Side-chain replacements in a nanobody against VCH-CASS1

The target was an integron cassette protein of the VCH-CASS1 type from Pseudomonadota, or possibly one domain of it. Its site combined strand residues, including a tryptophan, with loops bearing several arginines and a pair of acidic residues.

Target sequence: MAITAKDVEELHTYAEGVMGRADHHAGKVKGIALALLGGIIWRGEPDTIRIRRFAGSPANMLWVNIGGKTYVFAYNHTAEKIEIRDRTQTGAVLHSFDDANTAADIEAAFRAL

Starting nanobody (VHH): EVQLVESGGGVVQPGGSLRLSCAASGFTIRNNTLYWYRQAAGIERELIASLSIGGKTYYVDSVKGRFTISRDNSENTMYLQMNSLRAEDTGLYYCAADDWEKPDDEDYSYWGQGTLVTVSS

Predicted structure:
Amino acid sequence: MAITAKDVEELHTYAEGVMGRADHHAGKVKGIALALLGGIIWRGEPDTIRIRRFAGSPANMLWVNIGGKTYVFAYNHTAEKIEIRDRTQTGAVLHSFDDANTAADIEAAFRAL
Amino acid sequence: EVQLVESGGGVVQPGGSLRLSCAASGFTIRNNTLYWYRQAAGIERELIASLSIGGKTYYVDSVKGRFTISRDNSENTMYLQMNSLRAEDTGLYYCAADDWEKPDDEDYSYWGQGTLVTVSS
Repeated sequence: MAITAKDVEELHTYAEGVMGRADHHAGKVKGIALALLGGIIWRGEPDTIRIRRFAGSPANMLWVNIGGKTYVFAYNHTAEKIEIRDRTQTGAVLHSFDDANTAADIEAAFRAL
Repeated sequence: EVQLVESGGGVVQPGGSLRLSCAASGFTIRNNTLYWYRQAAGIERELIASLSIGGKTYYVDSVKGRFTISRDNSENTMYLQMNSLRAEDTGLYYCAADDWEKPDDEDYSYWGQGTLVTVSS
């Protein structure tokens, strides 16, 4: 399974949104966002990565197919965490992460997807 | 106008088979993740099968090995082949798809109205 140039473009756009300007020092998710990119590269199906932006928001939402299903990675501003949601931007929260989480937490979550 | 229309439901004996169809109009299914959900009386709708854009499948354990999701891109139609049906498979079956070709919308999910499957002796 090979990640494509288009997939890399989408991941870069997602990373810029999460790592961008002022919101990052109030948000507790910069390290975990970088680790989540690794999980997405590991488990993502080729040509299935898509991103969305909210008007005026630096945070992006990312869709990807893993294991035959769609998952959404979204920043929750209230909880200050990155969520993995089931299927849609309003879908059930399956996992929730911030910088207090470990690499083992990420691996376990992606193995379960 | 986007529509998903299910057909093929009906009454069947335990051990029997049905093939559900879901015809899509107003968008193409080729570039979208495709889903079948089931809703038994008094229970929330549950995902039972999905087919990713690249053709990888997911099945909930209760249907794995008995149900097969598929698509025909030339007919813009997805299918659910249901074999070895059991009484607990009784319910309303919905197809669903996410339309990734409409990135401006905040909610890209489309649903059919459902087709009833009754498994009874």

The effects on binding described here are predictions from computer-built interfaces, with neither structures nor outcomes measured. Residues are numbered sequentially along each chain, without an antibody numbering scheme, and CDR1 to CDR3 are the binder's recognition loops. Each candidate carried one replacement and was compared with the baseline, the best design up to that point.

1. Ser109Val, in CDR3, ranked lower than the starting design. The serine had only grazed target Arg87 and Thr88, and the valine variant could not be placed reliably on the target. Valine gives up a hydroxyl for a branched hydrocarbon, but such marginal contacts did not explain the result.

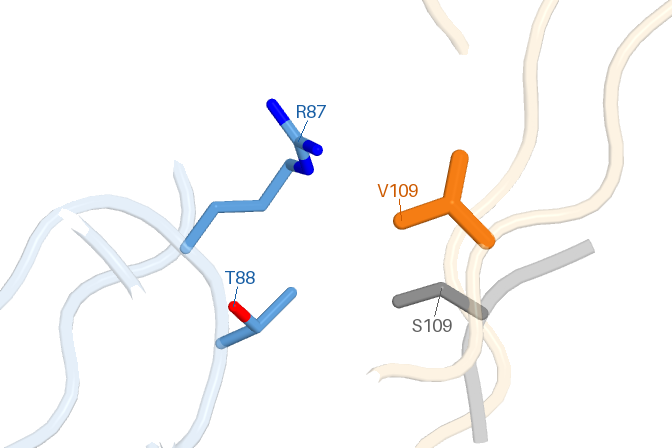
Ser109Val beside target Arg87 and Thr88, with the old side chain gray, the new one orange and target residues blue, as in all close-ups. These views use one predicted model apiece and draw its polar contacts as dashes; the discussion ignores those that don't recur across predictions.

2. Lys56Arg, in CDR2, lowered the ranking. The lysine had rested against target Glu45, whereas the arginine candidate had no dependable modelled position. Both residues are positive, so charge alone was evidently insufficient; the broad guanidinium group may have fitted less well than the slimmer lysine.

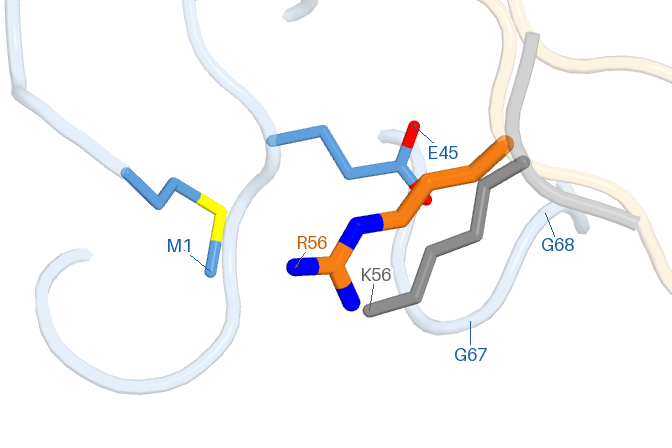
Lys56Arg with target Met1, Glu45, Gly67 and Gly68.

3. The CDR2 candidate Gly54Tyr ranked below the baseline. Glycine had made only glancing contact with target Glu45, and with tyrosine the arrangement of the complex was uncertain. A large ring may have been hard to accommodate so close to this target loop.

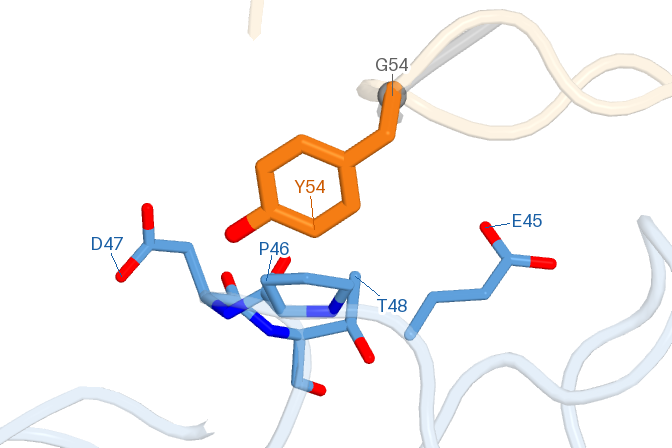
Gly54Tyr laid onto the earlier design's pose, near target Glu45, Pro46, Asp47 and Thr48.

4. With Thr33Tyr, in CDR1, the design ranked lower. Threonine had formed hydrogen bonds to target Asn65 and Thr70; no trustworthy contacts could be assigned to its replacement. Tyrosine also has a hydroxyl, but holds it much farther out, on a ring that may have crowded the target's strands.

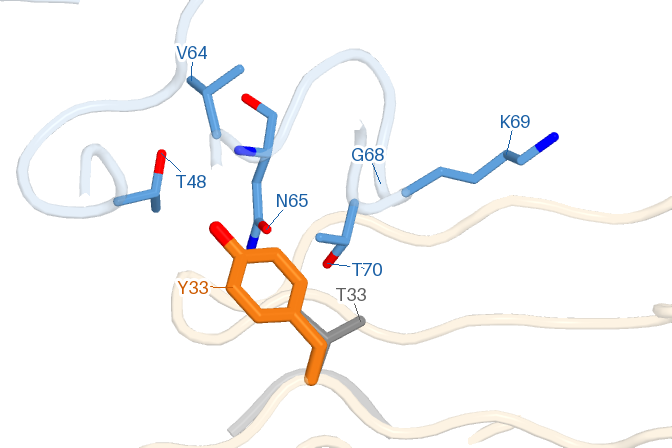
Thr33Tyr superimposed on the earlier pose, with target Asn65, Thr70 and their neighbors.

5. Lys56Glu came out lower than the baseline. It put a negative side chain where lysine had lain against target Glu45, and no convincing complex emerged. Repulsion between the acids was plausible, although arginine had also ranked lower, suggesting that lysine's shape mattered along with its charge.

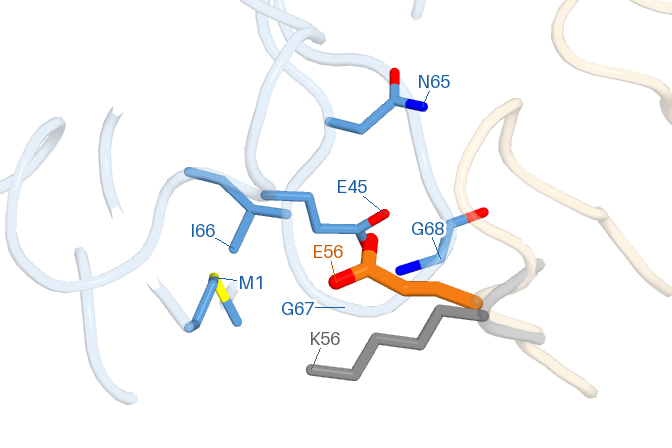
Lys56Glu laid onto the earlier pose, with target residues including Glu45, Asn65 and Gly68.

6. Ser50Tyr, in CDR2, ranked lower. Serine had made a hydrogen bond to the backbone of target Gly68, and the variant's placement was unresolved. Because glycine has no side chain, a partner can approach it closely, which probably left little room for an aromatic ring.

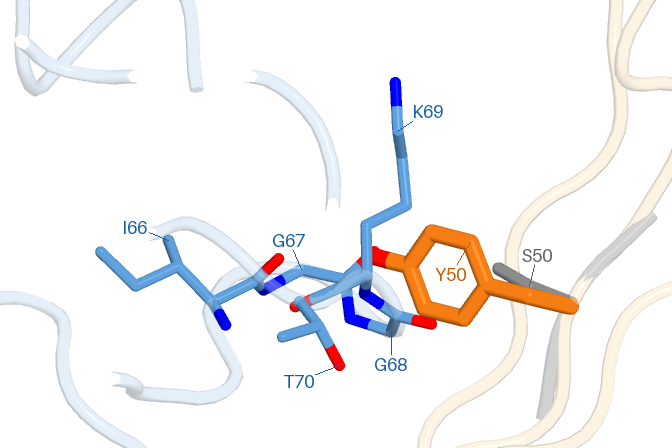
Ser50Tyr overlaid on the earlier pose, beside the target stretch from Ile66 to Thr70.

7. The ranking fell with Tyr35Lys, in CDR1. Tyrosine had both hydrogen-bonded to target Thr70 and leaned against target Arg87, while the lysine candidate lacked a reliable orientation. An aromatic ring suits arginine's flat guanidinium group, and lysine may have exchanged that pairing for repulsion between positive charges.

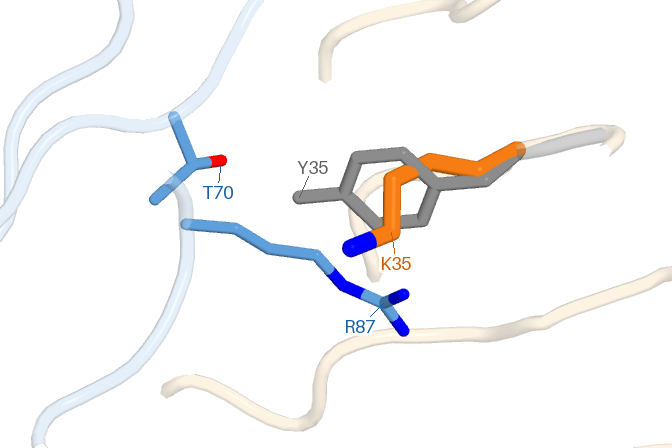
Tyr35Lys laid onto the earlier pose, with target Thr70 and Arg87.

8. Thr57Tyr, in CDR2, gave a lower-ranking design. Threonine had scarcely reached target Gly67 and Gly68, and the new complex was too uncertain to interpret. The contacts offered no explanation, though an effect on the binder's own loop was possible.

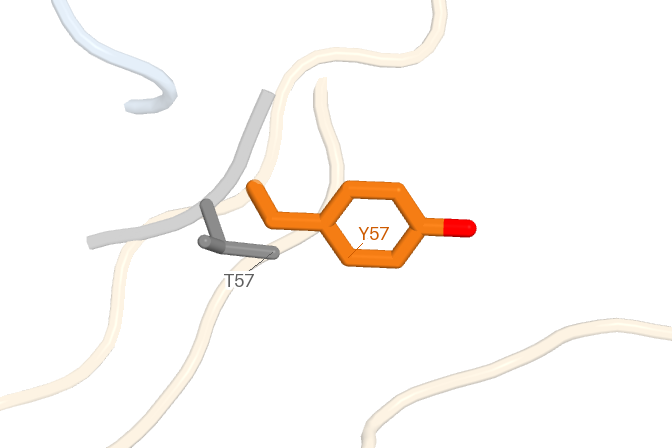
Thr57Tyr, with no target residue close enough to be drawn.

9. Ser50Gln ranked beneath the baseline. Serine's hydrogen bond to the backbone of target Gly68 had no clear counterpart, since the candidate could not be positioned with confidence. Glutamine can form hydrogen bonds, as can the tyrosine tried earlier, so the two results suggested that this position needed a short side chain.

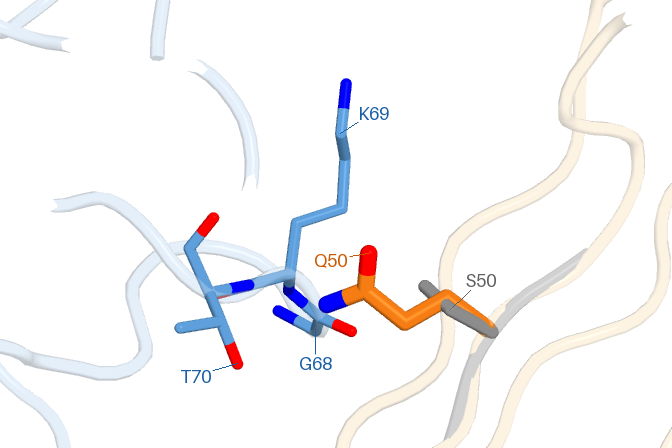
Ser50Gln superimposed on the earlier pose, near target Gly68, Lys69 and Thr70.

10. Tyr108Pro, in CDR3, moved the design down the ranking. The tyrosine had lain against target Arg52, and the proline variant yielded no credible docking arrangement. Proline removes the aromatic surface and also restricts the backbone, and either change could have been responsible.

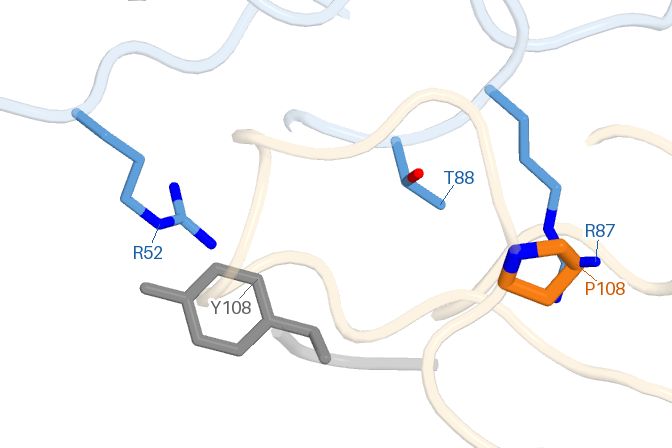
Tyr108Pro laid onto the earlier pose, with target Arg52, Arg87 and Thr88.

11. Tyr58His, in CDR2, ranked lower, leaving the starting design as the baseline. Tyrosine had rested against target Lys69; histidine's contacts could not be established. Its smaller, more polar ring may have been a poorer partner for lysine's hydrocarbon chain and positive tip.

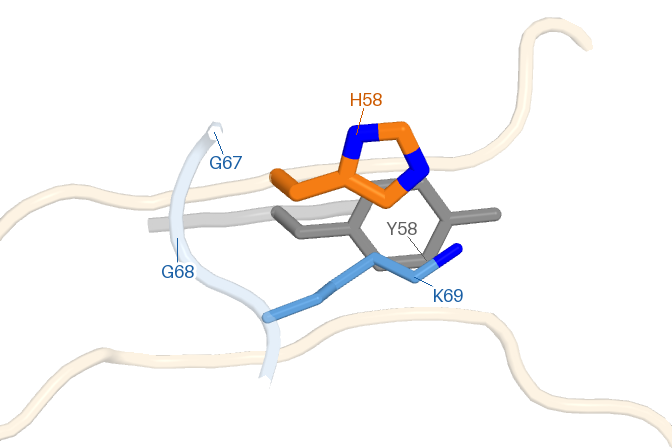
Tyr58His beside target Gly67, Gly68 and Lys69.

12. Gly54Ser ranked higher and became the baseline. Where glycine had only brushed target Glu45, serine formed a hydrogen bond to it. A hydroxyl is a good donor for a carboxylate, and serine probably supplied one without the bulk of the tyrosine tried earlier. Elsewhere, the backbone of binder Pro103 lost its hydrogen bond to target Arg52.

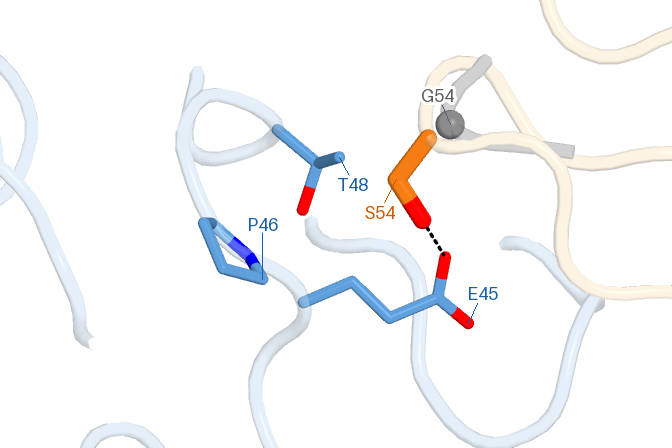
Gly54Ser with target Glu45, Pro46 and Thr48.

13. Ser54Gln ranked far lower than the new baseline, and serine was retained. The replacement removed the hydroxyl bonded to target Glu45 and left the binder without a well-defined placement. Taken with glycine and tyrosine, this suggested that the position favored a hydrogen-bond donor only when it was held close to the backbone.

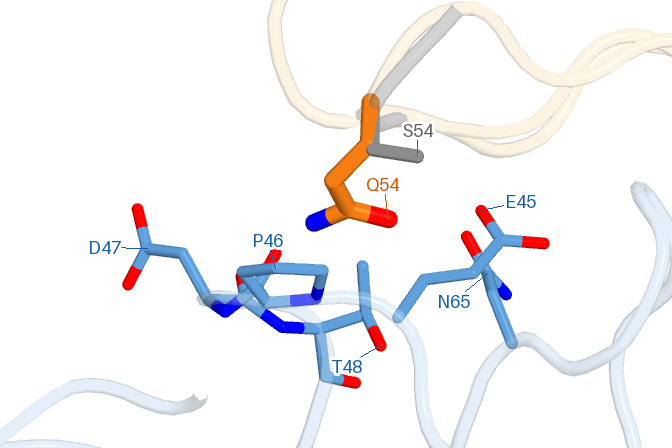
Ser54Gln overlaid on the earlier pose, with target Glu45 through Thr48 and Asn65.

14. Pro103Ile, in CDR3, raised the ranking and was carried forward with Ser54. Proline had no persistent target contact in the baseline, whereas isoleucine nestled against target Arg50 and Trp63 and regained the backbone hydrogen bond to target Arg52. Its branched hydrocarbon probably suited the indole ring and the nonpolar stem of arginine. Elsewhere, binder Asp104 gained a hydrogen bond to the backbone of target Arg53, binder Tyr108 gained one to target Trp63, and binder Tyr58 met target Gly68, suggesting a wider adjustment of the fit.

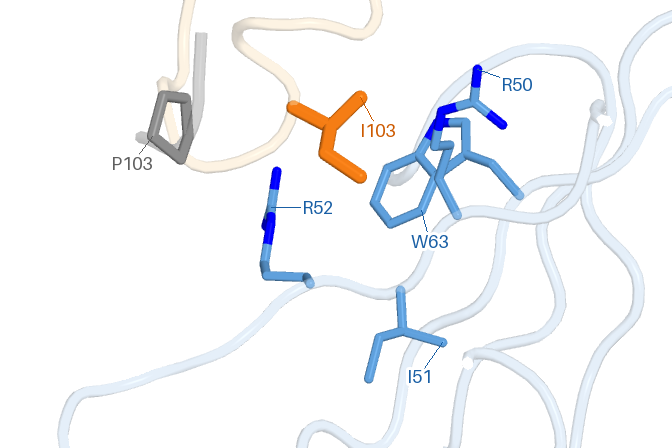
Pro103Ile, with the old binder laid onto the new pose, beside target Arg50, Ile51, Arg52 and Trp63.

15. The CDR3 candidate Trp100Ile ranked far lower and was set aside. The binder's tryptophan had spread across target Thr48, Arg50, Trp63, Val64, Asn65 and Thr70, while isoleucine reached only Arg50 and Trp63. A new salt bridge between binder Glu101 and target Arg50 did not make up the difference. The broad, flat indole apparently bridged loop and strands in a way that a smaller hydrophobic group could not.

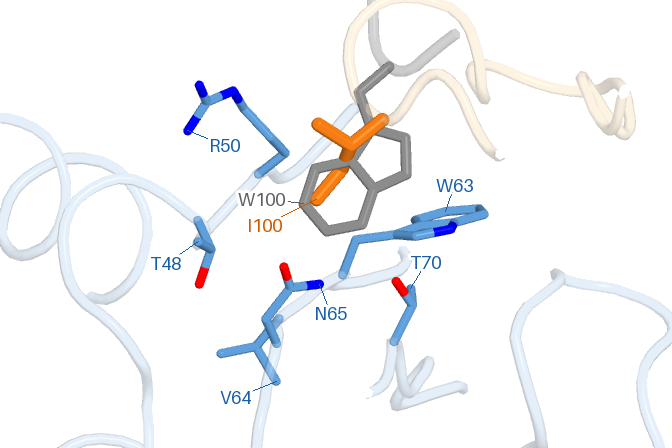
Trp100Ile with target Thr48, Arg50, Trp63, Val64, Asn65 and Thr70.

16. With Ile53Leu, in CDR2, the design ranked higher, and leucine joined the baseline. Both residues hydrogen-bonded through their backbone to target Asn65, while binder Thr33 lost its hydrogen bonds to target Asn65 and Thr70. These contacts did not explain the improvement. Moving the side-chain branch farther from the backbone may have eased the loop's conformation.

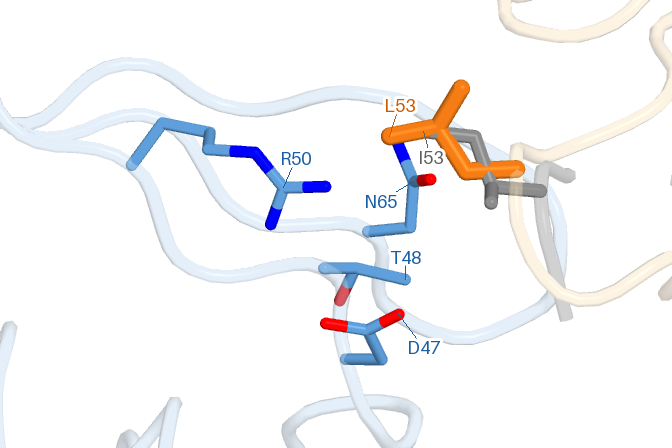
Ile53Leu near target Asp47, Thr48, Arg50 and Asn65.

17. Asp105Ser, in CDR3, ranked about level with the baseline, so aspartate stayed. Either residue used its backbone to hydrogen-bond to target Arg52, which may be why removing the side-chain charge mattered little. The backbone of binder Glu106 lost its hydrogen bond to target Gln89 without an evident net cost.

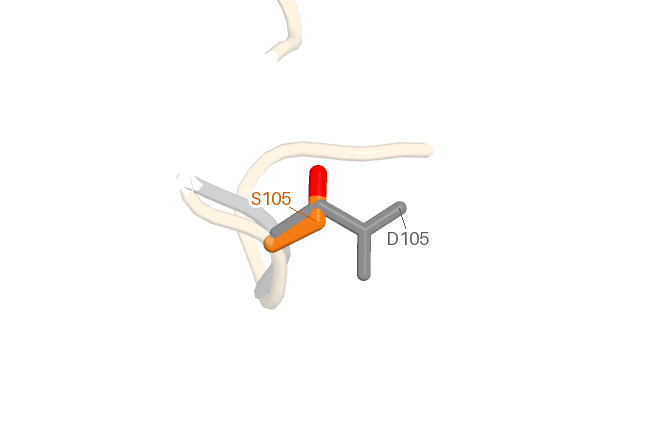
Asp105Ser, with no target residue near enough to be shown.

18. Tyr35Asp ranked far below the baseline and was not kept. Tyrosine had provided a hydrogen bond to target Thr70 and a surface for target Arg87, and the aspartate variant had no secure position. An acid might seem a natural partner for arginine, but both charged replacements here ranked lower, implying that tyrosine's ring and reach counted for more than charge.

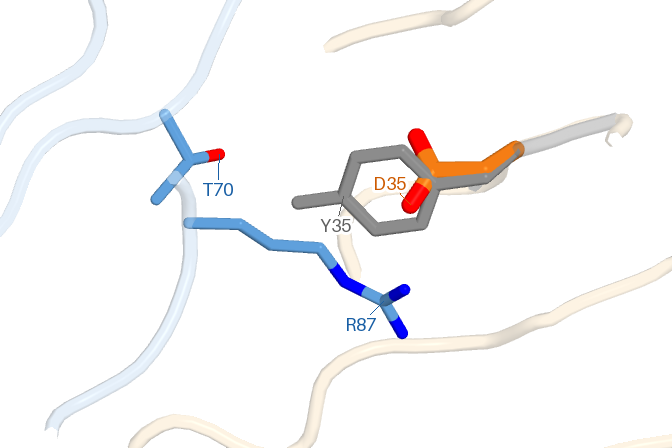
Tyr35Asp laid onto the earlier pose, beside target Thr70 and Arg87.

The best design overall was candidate 16, which combined Gly54Ser, Pro103Ile and Ile53Leu. It ranked far higher than the starting design, and its interface was predicted with confidence.

Final sequence: EVQLVESGGGVVQPGGSLRLSCAASGFTIRNNTLYWYRQAAGIERELIASLSLSGKTYYVDSVKGRFTISRDNSENTMYLQMNSLRAEDTGLYYCAADDWEKIDDEDYSYWGQGTLVTVSS

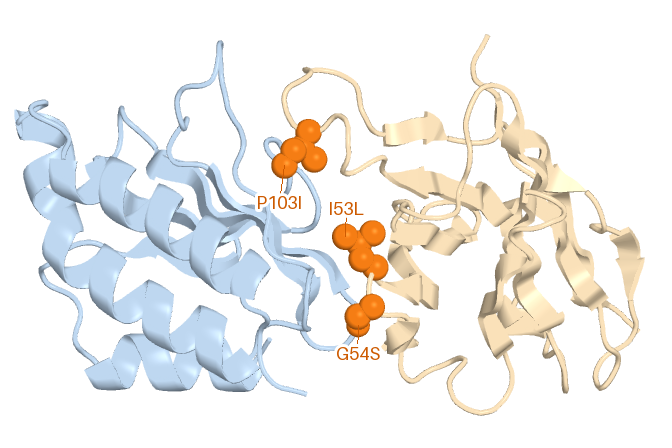
The whole final complex, with the target pale blue, the binder pale orange and the side chains that differ from the start as orange spheres.

Against this target, the predictions favored broad nonpolar coverage around target Arg50 and Trp63, supplied by a large aromatic at binder position 100 and a branched hydrophobic residue at 103. Binder Tyr108 added contacts with target Trp63 and Gln89, while binder residues 103 to 106 made backbone-mediated hydrogen bonds with target Arg52, Arg53 and Gln89. Target Arg87 was met by the binder's aromatic Tyr35, Tyr37 and Trp111 and by a salt bridge from Asp98, although only Tyr35 among these was varied.

In CDR2, the predictions favored small hydroxyl groups, with binder Ser50 at the backbone of target Gly68 and binder Ser54, alongside the unvaried Ser52, at target Glu45. They also preferred leucine at 53, lysine at 56 and tyrosine at 58. They weighed against longer or bulkier side chains in place of the binder's Ser50 and Ser54, tyrosine at 33 or 57, a charge at 35, a smaller side chain at 100, proline at 108 and valine at 109.